# Varying an antibody against a pilus assembly protein

An arginine projects from a helix of the target, a pilus assembly protein from Hyphomicrobiales, offering a charged tip for pairing and a long stem for packing. Beside it run strands with exposed backbone. The binder is an antibody Fv with heavy and light variable domains.

Target sequence: MVAYGIYFGASHSVQQIAADAARTAIAGLNQTERRALVTDFITHDVAGYPFVDPNKLTVDARDSAVDGSQFVVSVSYDARDLPIWNLLHDLPLPGVTIQRQSTIRVGGI

Starting binder: VH: QITLKESGPTLVKPTQTLTLTCTVSGFSLTSYAVNWIRQPPGKALEWLGVITQNDEKRYNAAFMSRLTITKDNSKNQVVLTMNNMDPVDTATYYCARSKGPYPWLPFDYWGQGTLVTVSS VL: DIQMTQSPSSLSASVGDRVTITCKASQDIEGELAWYQQKPGKAPKLLIYDATTLQTGVPDRFSGSGYGTDFTFTISSLQPEDIATYFCQQYYGKQATFGQGTKLEIK

Backbone model:
């Protein structure tokens, strides 16, 4: 079904964005630098991901408070404007917010 | 011109619920996070919480049991609800825009604030 | 929770003087610190972010320095329009915290 395919495509794209942002952040030496790398990636490099409007992404990137050896990238996408919700009338609806998370281990800690 | 303006009651009785509305102009709530901050008289500013462009919320741990932030993108409004008000909650309440959609960025535009007094 | 300790609480200086305000963080916040100006009856205004970067439209007599726990805000030559309360804010941790502010007056 095309409507569910669009939603799952957006979900896959959000997952790939989170993973790719985290991978880019590996080059950062501290939280500030890792956050800058994530911000640069989200600003410049996400236009090519299918079914995702870059302007509807929300990103949070920070060192783990519980384990200071990890950096966590969380990416959320507001799916309310995808052209699928009217097509799913009377069908099971997936969530309107797609959130995916990726974690990298940070060196020396 | 980017503006934020807080509105709501200026006097609230103990145990009542405070509801404040931040009306924004010059930017879209689908593009920027909005924060609530307060300042008790003679004391430091306290960050209360943030709502992101896609309705994700974070709250100051000291207030999270009685604090709710919501928004209506089409009305350009962000709403703070704070339950069980106490006289120590007397403060000037501000809304402020994050410098971008990310909750870790500083606040580049602020409202003028509204004083809320909690007394019998 | 990251505590921000700002000094002095108030300051009086003459036009043309160099003014220095400090903020100390209770833990390493790298360079994730902002400085704000609030004039009486007005909304706060962002002056400096990332410890040292001037916000667009802010005069270059304002500057910031520091990294880690100790931060300094400087007005190189005080102007009459600089009467305000100044405060710092960290955004390194899970929640923002602020210094208590410094009230700046002209002698």
């Amino acid at each position: 079904m095309v409507a569910y395919g669009i939603y799952f495509g957006a979900s896959h794209s959000v997952q790939q964005i989170a993973a790719d942002a985290a991978r880019t952040a590996i080059a950062g030496l501290n939280q500030t630098e890792r956050r800058a790398l994530v911000t640069d990636f989200i600003t410049h490099d996400v236009a090519g991901y299918p079914f995702v409007d870059p302007n509807k992404l929300t990103v949070d990137a920070r060192d783990s408070a519980v384990d200071g050896s990890q950096f966590v990238v969380s990416v959320s996408y507001d799916a309310r404007d995808l052209p699928i919700w009217n097509l799913l009338h009377d069908l099971p609806l997936p969530g309107v917010t797609i959130q995916r998370q990726s974690t990298i281990r940070v060196g020396g800690i | 011109q980017i503006t934020l303006k807080e509105s709501g009651p200026t006097l609230v009785k103990p145990t009542q619920t405070l509801t404040l509305t931040c009306t924004v102009s010059g930017f879209s709530l689908t593009s920027y996070a909005v924060n609530w901050i307060r300042q008790p008289p003679g004391k430091a500013l306290e960050w209360l919480g943030v709502i992101t462009q896609n309705d994700e919320k974070r709250y100051n741990a000291a207030f999270m049991s009685r604090l709710t932030i919501t928004k209506d993108n089409s009305k350009n409004q962000v709403v703070l609800t704070m339950n069980n008000m106490d006289p120590v909650d007397t403060a000037t309440y501000y809304c402020a825009r994050s410098k971008g959609p990310y909750p870790w960025l500083p606040f580049d535009y602020w409202g003028q604030g509204t004083l809320v007094t909690v007394s019998s | 929770d990251i505590q921000m300790t700002q000094s002095p609480s108030s300051l009086s200086a003459s036009v043309g003087d160099r003014v220095t305000i400090t903020c100390k963080a209770s833990q390493d916040i790298e360079g994730e610190l902002a400085w704000y100006q609030q004039k009486p009856g007005k909304a706060p205004k962002l002056l400096i972010y990332d410890a040292t970067t001037l916000q667009t439209g802010v005069p270059d007599r304002f500057s910031g320095s520091g990294y880690g726990t100790d931060f300094t805000f400087t007005i190189s030559s005080l102007q009459p329009e600089d009467i305000a309360t100044y405060f710092c804010q960290q955004y390194y941790g899970k929640q923002a915290t602020f210094g208590q502010g410094t009230k700046l007056e002209i002698k």

The structures and binding effects described here, however plausible, are computed rather than measured. Numbering is sequential along each chain and follows no antibody scheme.

At the start, heavy CDR-H2 lies over target Thr58, CDR-H3 spans target Arg35 and the strand around Val59, and the light chain meets the helix near target Gln31. Each step alters the parent sequence, meaning the best design so far.

## Step 1: heavy Lys56 and Phe104, light Asp93

With lysine in place of heavy Glu56, phenylalanine in place of heavy Trp104 and aspartate in place of light Gly93, the variant is predicted to perform far worse than the parent sequence. Heavy Trp104 ordinarily rests against target Arg35, Val59, Asp60 and Ala61, heavy Glu56 hydrogen-bonds to target Ser76, and light Gly93 grazes target Arg62. The variant cannot be placed reliably. A smaller ring may cover too little surface, but the changes cannot be separated.

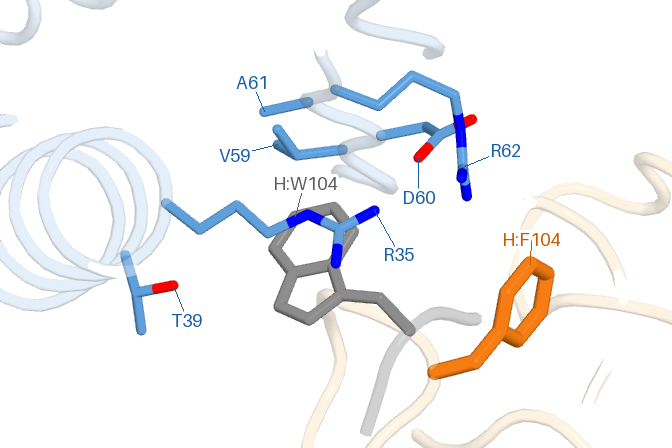
Phenylalanine in place of heavy Trp104, overlaid on the parent pose near target Arg35 and Val59, with the old side chain gray, the new orange and target residues blue. The close-ups each come from a single predicted structure, whose polar contacts are dashed; the description keeps to bonds found in a majority of the models.

## Step 2: heavy His104, light Ser92

Given histidine in place of heavy Trp104 and serine in place of light Tyr92, expected binding is greatly diminished. No dependable arrangement emerges. Both changes shrink aromatic residues, plausibly sacrificing the tryptophan's broad contact and the tyrosine's packing against target Gln31.

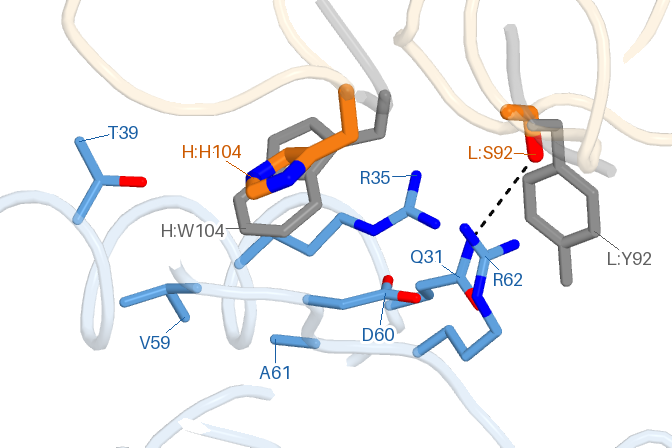
Histidine in place of heavy Trp104 and serine in place of light Tyr92, near target Gln31, Arg35 and Val59.

## Step 3: heavy His58, light Ser92 and Glu93

A variant with histidine in place of heavy Arg58, serine in place of light Tyr92 and glutamate in place of light Gly93 is predicted to bind less tightly. Its geometry is uncertain. Losing the arginine's salt bridge to target Asp60, removing the tyrosine ring or crowding the glycine's position could each contribute.

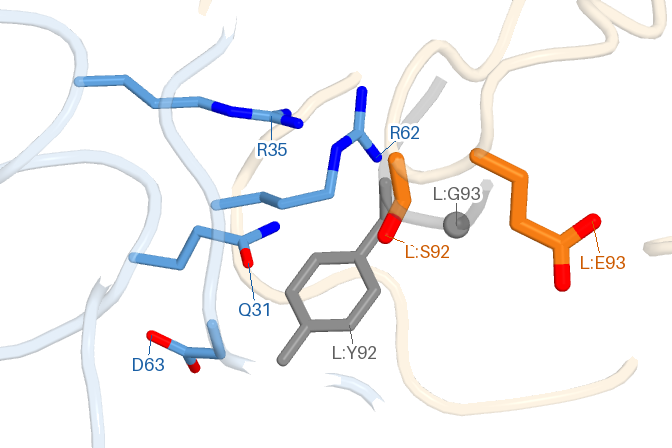
Serine in place of light Tyr92 and glutamate in place of light Gly93, near target Gln31 and Arg62.

## Step 4: heavy Phe52, Ser101 and Phe103

When phenylalanine in place of heavy Thr52, serine in place of heavy Pro101 and phenylalanine in place of heavy Pro103 are modeled, the complex is stabilized. Heavy Phe52 keeps the contact with target Thr58, while heavy Ser101 only brushes the strand. Heavy Phe103 extends the packing from target Asp60 to Thr58 and Val59, and makes a backbone hydrogen bond with that valine.

Proline lacks an amide hydrogen, so replacing it may help the loop pair with the strand. Elsewhere, the backbone of light Tyr92 gains bonds to target Arg35 and Arg62, while heavy Arg58 loses its salt bridge. The changes carry forward as a group.

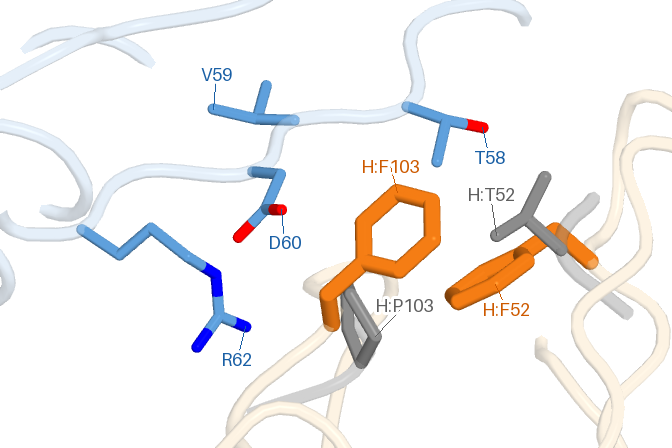
Phenylalanine in place of both heavy Pro103 and Thr52, beside target Thr58, Val59 and Asp60.

## Step 5: heavy Tyr55 and Phe102, light Leu30

With tyrosine in place of heavy Asp55, phenylalanine in place of heavy Tyr102 and leucine in place of light Glu30, predicted affinity comes out behind that of the parent sequence. Heavy Phe102 preserves the packing against target Thr39, Ile42 and Val59. However, heavy Tyr55 meets target Arg80 without the former salt bridge, and light Leu30 loses the hydrogen bonds to target Gln31 and Thr32. These polar losses seem the likelier cause.

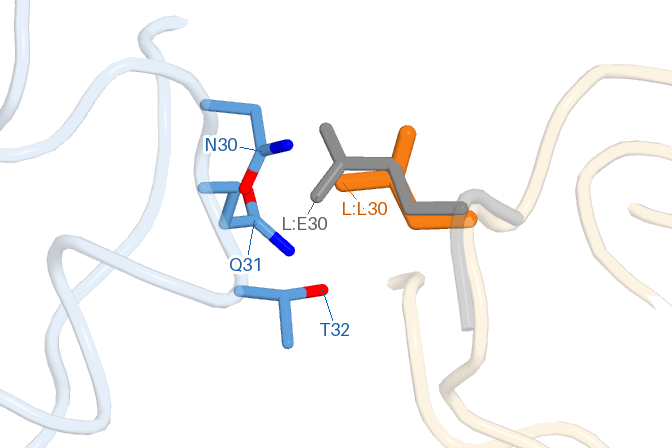
Leucine in place of light Glu30, beside target Asn30, Gln31 and Thr32.

## Step 6: heavy Arg30, Tyr53 and Lys104

With arginine in place of heavy Thr30, tyrosine in place of heavy Gln53 and lysine in place of heavy Trp104, computed performance is far worse. The threonine hardly reaches target Asn55, whereas the glutamine bonds to the backbone of target Leu57. The variant has no trustworthy placement, but a flexible cation probably substitutes poorly for an indole beside positively charged target Arg35.

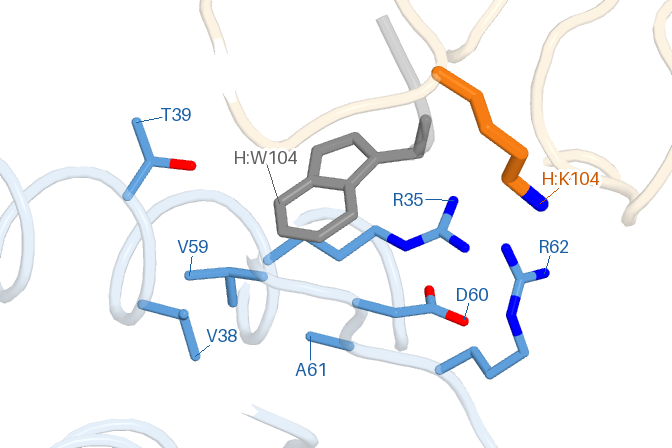
Lysine in place of heavy Trp104, overlaid on the parent pose near target Arg35, Val59 and Ala61.

## Step 7: heavy Asn56, light Gln94

Given asparagine in place of heavy Glu56 and glutamine in place of light Lys94, expected binding is improved. Heavy position 56 switches its hydrogen bond from target Ser76 to Thr58. Light Gln94 still lies against target Arg62, perhaps more comfortably without a positive charge. Heavy Arg58 regains its salt bridge and heavy Asn54 settles against target Thr58, although heavy Phe103 loses that contact and its backbone bond. Both changes carry forward.

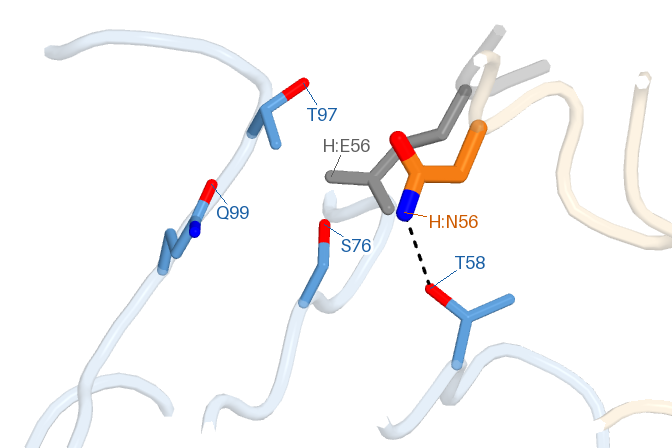
Asparagine in place of heavy Glu56, near target Thr58 and Ser76.

## Step 8: light Asn92

With asparagine in place of light Tyr92, the antibody is predicted to bind far less tightly. The tyrosine packs against target Gln31, and its backbone bonds to target Gln31, Arg35 and Arg62. Asparagine has the same backbone atoms, yet yields no convincing complex, suggesting that the ring helps hold this loop in position.

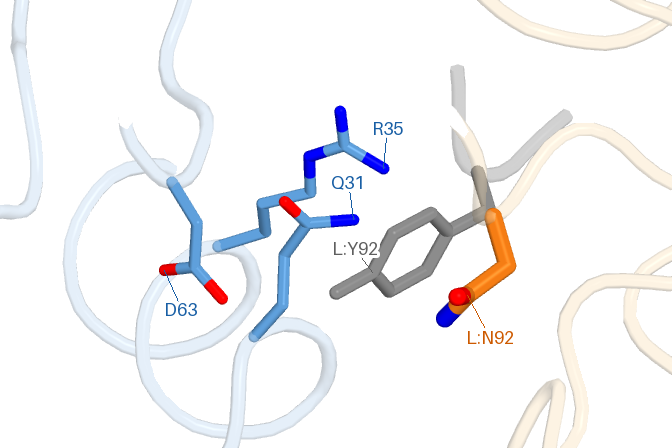
Asparagine in place of light Tyr92, near target Gln31 and Arg35.

## Step 9: heavy Ile103, light Arg30

When isoleucine in place of heavy Phe103 and arginine in place of light Glu30 are modeled, the complex is strongly destabilized. The new contacts are unresolved. The glutamate bonds to the backbone of target Gln31 and Thr32 at the start of a helix, a setting that generally suits negative charge. Arginine may oppose it, and branched isoleucine may fit target Val59 and Asp60 less well.

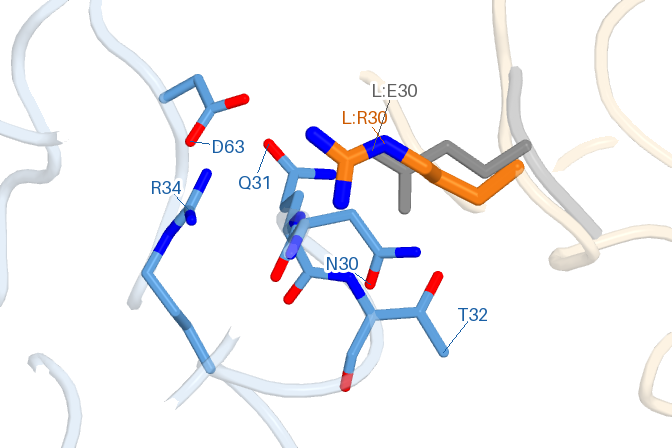
Arginine in place of light Glu30, overlaid on the parent pose near target Asn30, Gln31 and Thr32.

## Step 10: heavy Lys56 and Ile102, light Asp30

With lysine in place of heavy Asn56, isoleucine in place of heavy Tyr102 and aspartate in place of light Glu30, predicted affinity comes out far behind. No reliable structure shows why. Aspartate keeps the charge but may fall short of the helix, while the other changes endanger the bond to target Thr58 and the aromatic packing around target Ile42.

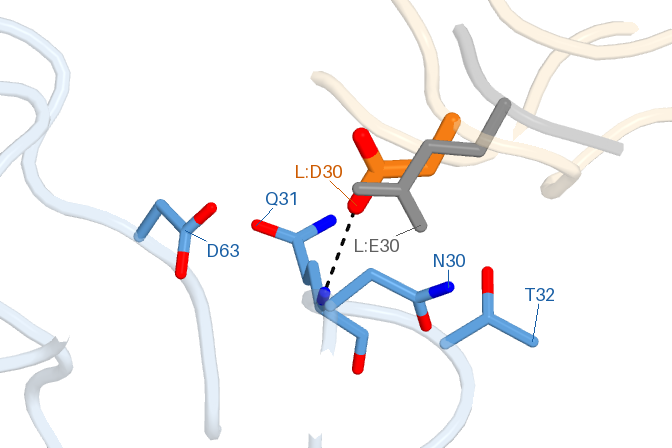
Aspartate in place of light Glu30, near target Gln31 and Thr32.

## Step 11: light Tyr32

The variant with tyrosine in place of light Glu32 performs far worse in prediction. The glutamate forms a salt bridge with target Arg35 and hydrogen-bonds to target Gln31 and Thr32. A bulky neutral ring presumably cannot reproduce this network, and the variant finds no well-defined position.

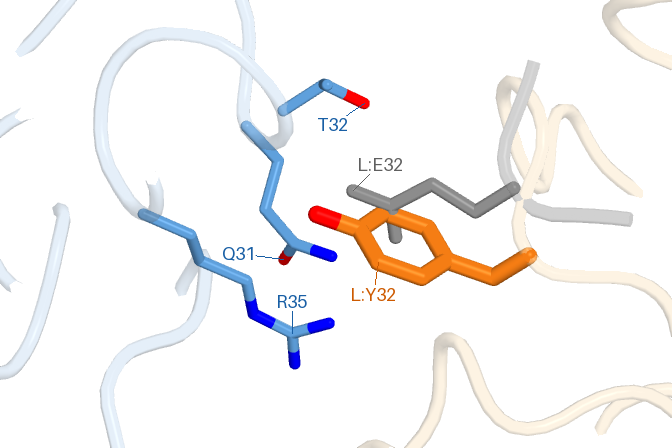
Tyrosine in place of light Glu32, near target Gln31, Thr32 and Arg35.

## Step 12: heavy Tyr103, light Leu32

Given tyrosine in place of heavy Phe103 and leucine in place of light Glu32, expected binding is sharply diminished. Again target Arg35 is denied its acidic partner, and again the complex is poorly defined. That loss may suffice, so the effect of adding a hydroxyl near target Val59 and Asp60 remains unknown.

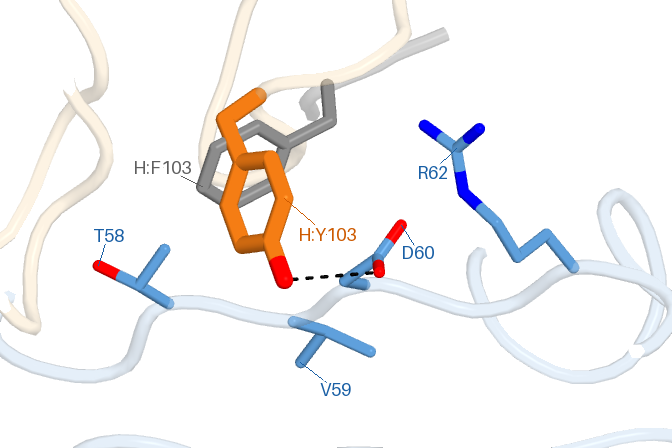
Tyrosine in place of heavy Phe103, near target Val59 and Asp60.

## Step 13: heavy Asn102, light Thr30 and Thr92

With asparagine in place of heavy Tyr102 and threonine in place of both light Glu30 and Tyr92, the antibody is predicted to bind much less tightly. The changes remove rings that cover target Ile42 and Gln31, along with the carboxylate at the helix's start. Without a credible arrangement, their shares cannot be assigned.

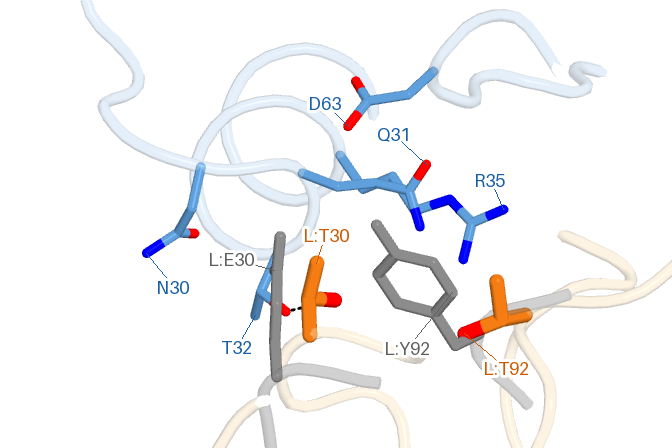
Threonine in place of both light Glu30 and Tyr92, near target Gln31, Thr32 and Arg35.

## Step 14: heavy Lys100

When lysine in place of heavy Gly100 is modeled, the complex is stabilized. The glycine makes no lasting contact, whereas lysine hydrogen-bonds to target Asn55. The backbone of heavy Thr30 also gains a bond to that asparagine, and heavy Ser101 now bonds to the backbone of target Leu57 and Val59. Replacing flexible glycine may therefore both add reach and steady the loop. The change carries forward.

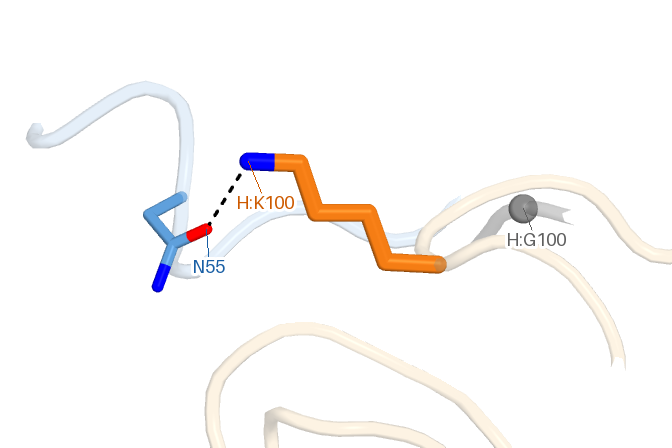
Lysine in place of heavy Gly100 beside target Asn55, with the old binder overlaid on the new pose.

## Step 15: light Gln91

With glutamine in place of light Tyr91, computed affinity comes out far behind that of the parent sequence. The backbone bond to target Arg35 gives way to a glancing contact. Distant contacts also shift: the heavy chain loses bonds to target Asn55 and Lys56 while gaining others to Thr58 and Ser76. The ring may thus help orient the whole binding surface.

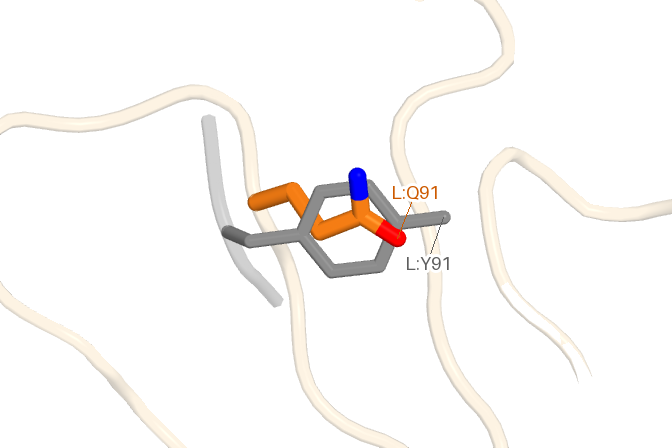
Glutamine in place of light Tyr91, with no target residue near enough to draw.

## The resulting design

The best design combines heavy Phe52, Asn56, Lys100, Ser101 and Phe103 with light Gln94, and is predicted to bind far better than the start.

Final binder: VH: QITLKESGPTLVKPTQTLTLTCTVSGFSLTSYAVNWIRQPPGKALEWLGVIFQNDNKRYNAAFMSRLTITKDNSKNQVVLTMNNMDPVDTATYYCARSKKSYFWLPFDYWGQGTLVTVSS VL: DIQMTQSPSSLSASVGDRVTITCKASQDIEGELAWYQQKPGKAPKLLIYDATTLQTGVPDRFSGSGYGTDFTFTISSLQPEDIATYFCQQYYGQQATFGQGTKLEIK

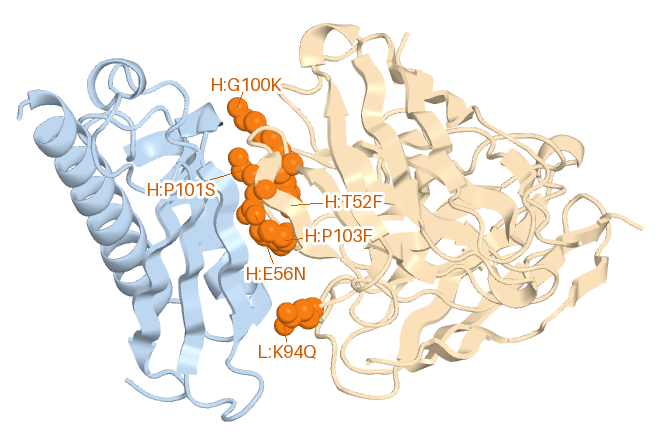
The final complex, with the target pale blue, the binder pale orange and side chains that differ from the start as orange spheres.

## What this target wants

At the helix, the predictions favor glutamate at light 32 to pair with target Arg35, and tyrosines at light 91 and 92, apparently to position backbone hydrogen bonds. Single changes support each choice. Light Glu30 at the helix's start and the aromatic heavy Tyr102 and Trp104 also appear valuable, though they are only varied alongside other positions.

Along the strands, the predictions favor lysine at heavy 100, reaching target Asn55. Grouped changes support phenylalanines at heavy 52 and 103 for packing, serine at heavy 101 for bonding to the strand, and neutral amides at heavy 56 and light 94. They argue against shrinking the interface aromatics, removing the acids that face the helix, or placing positive charge beside target Arg35 and the helix's first turn.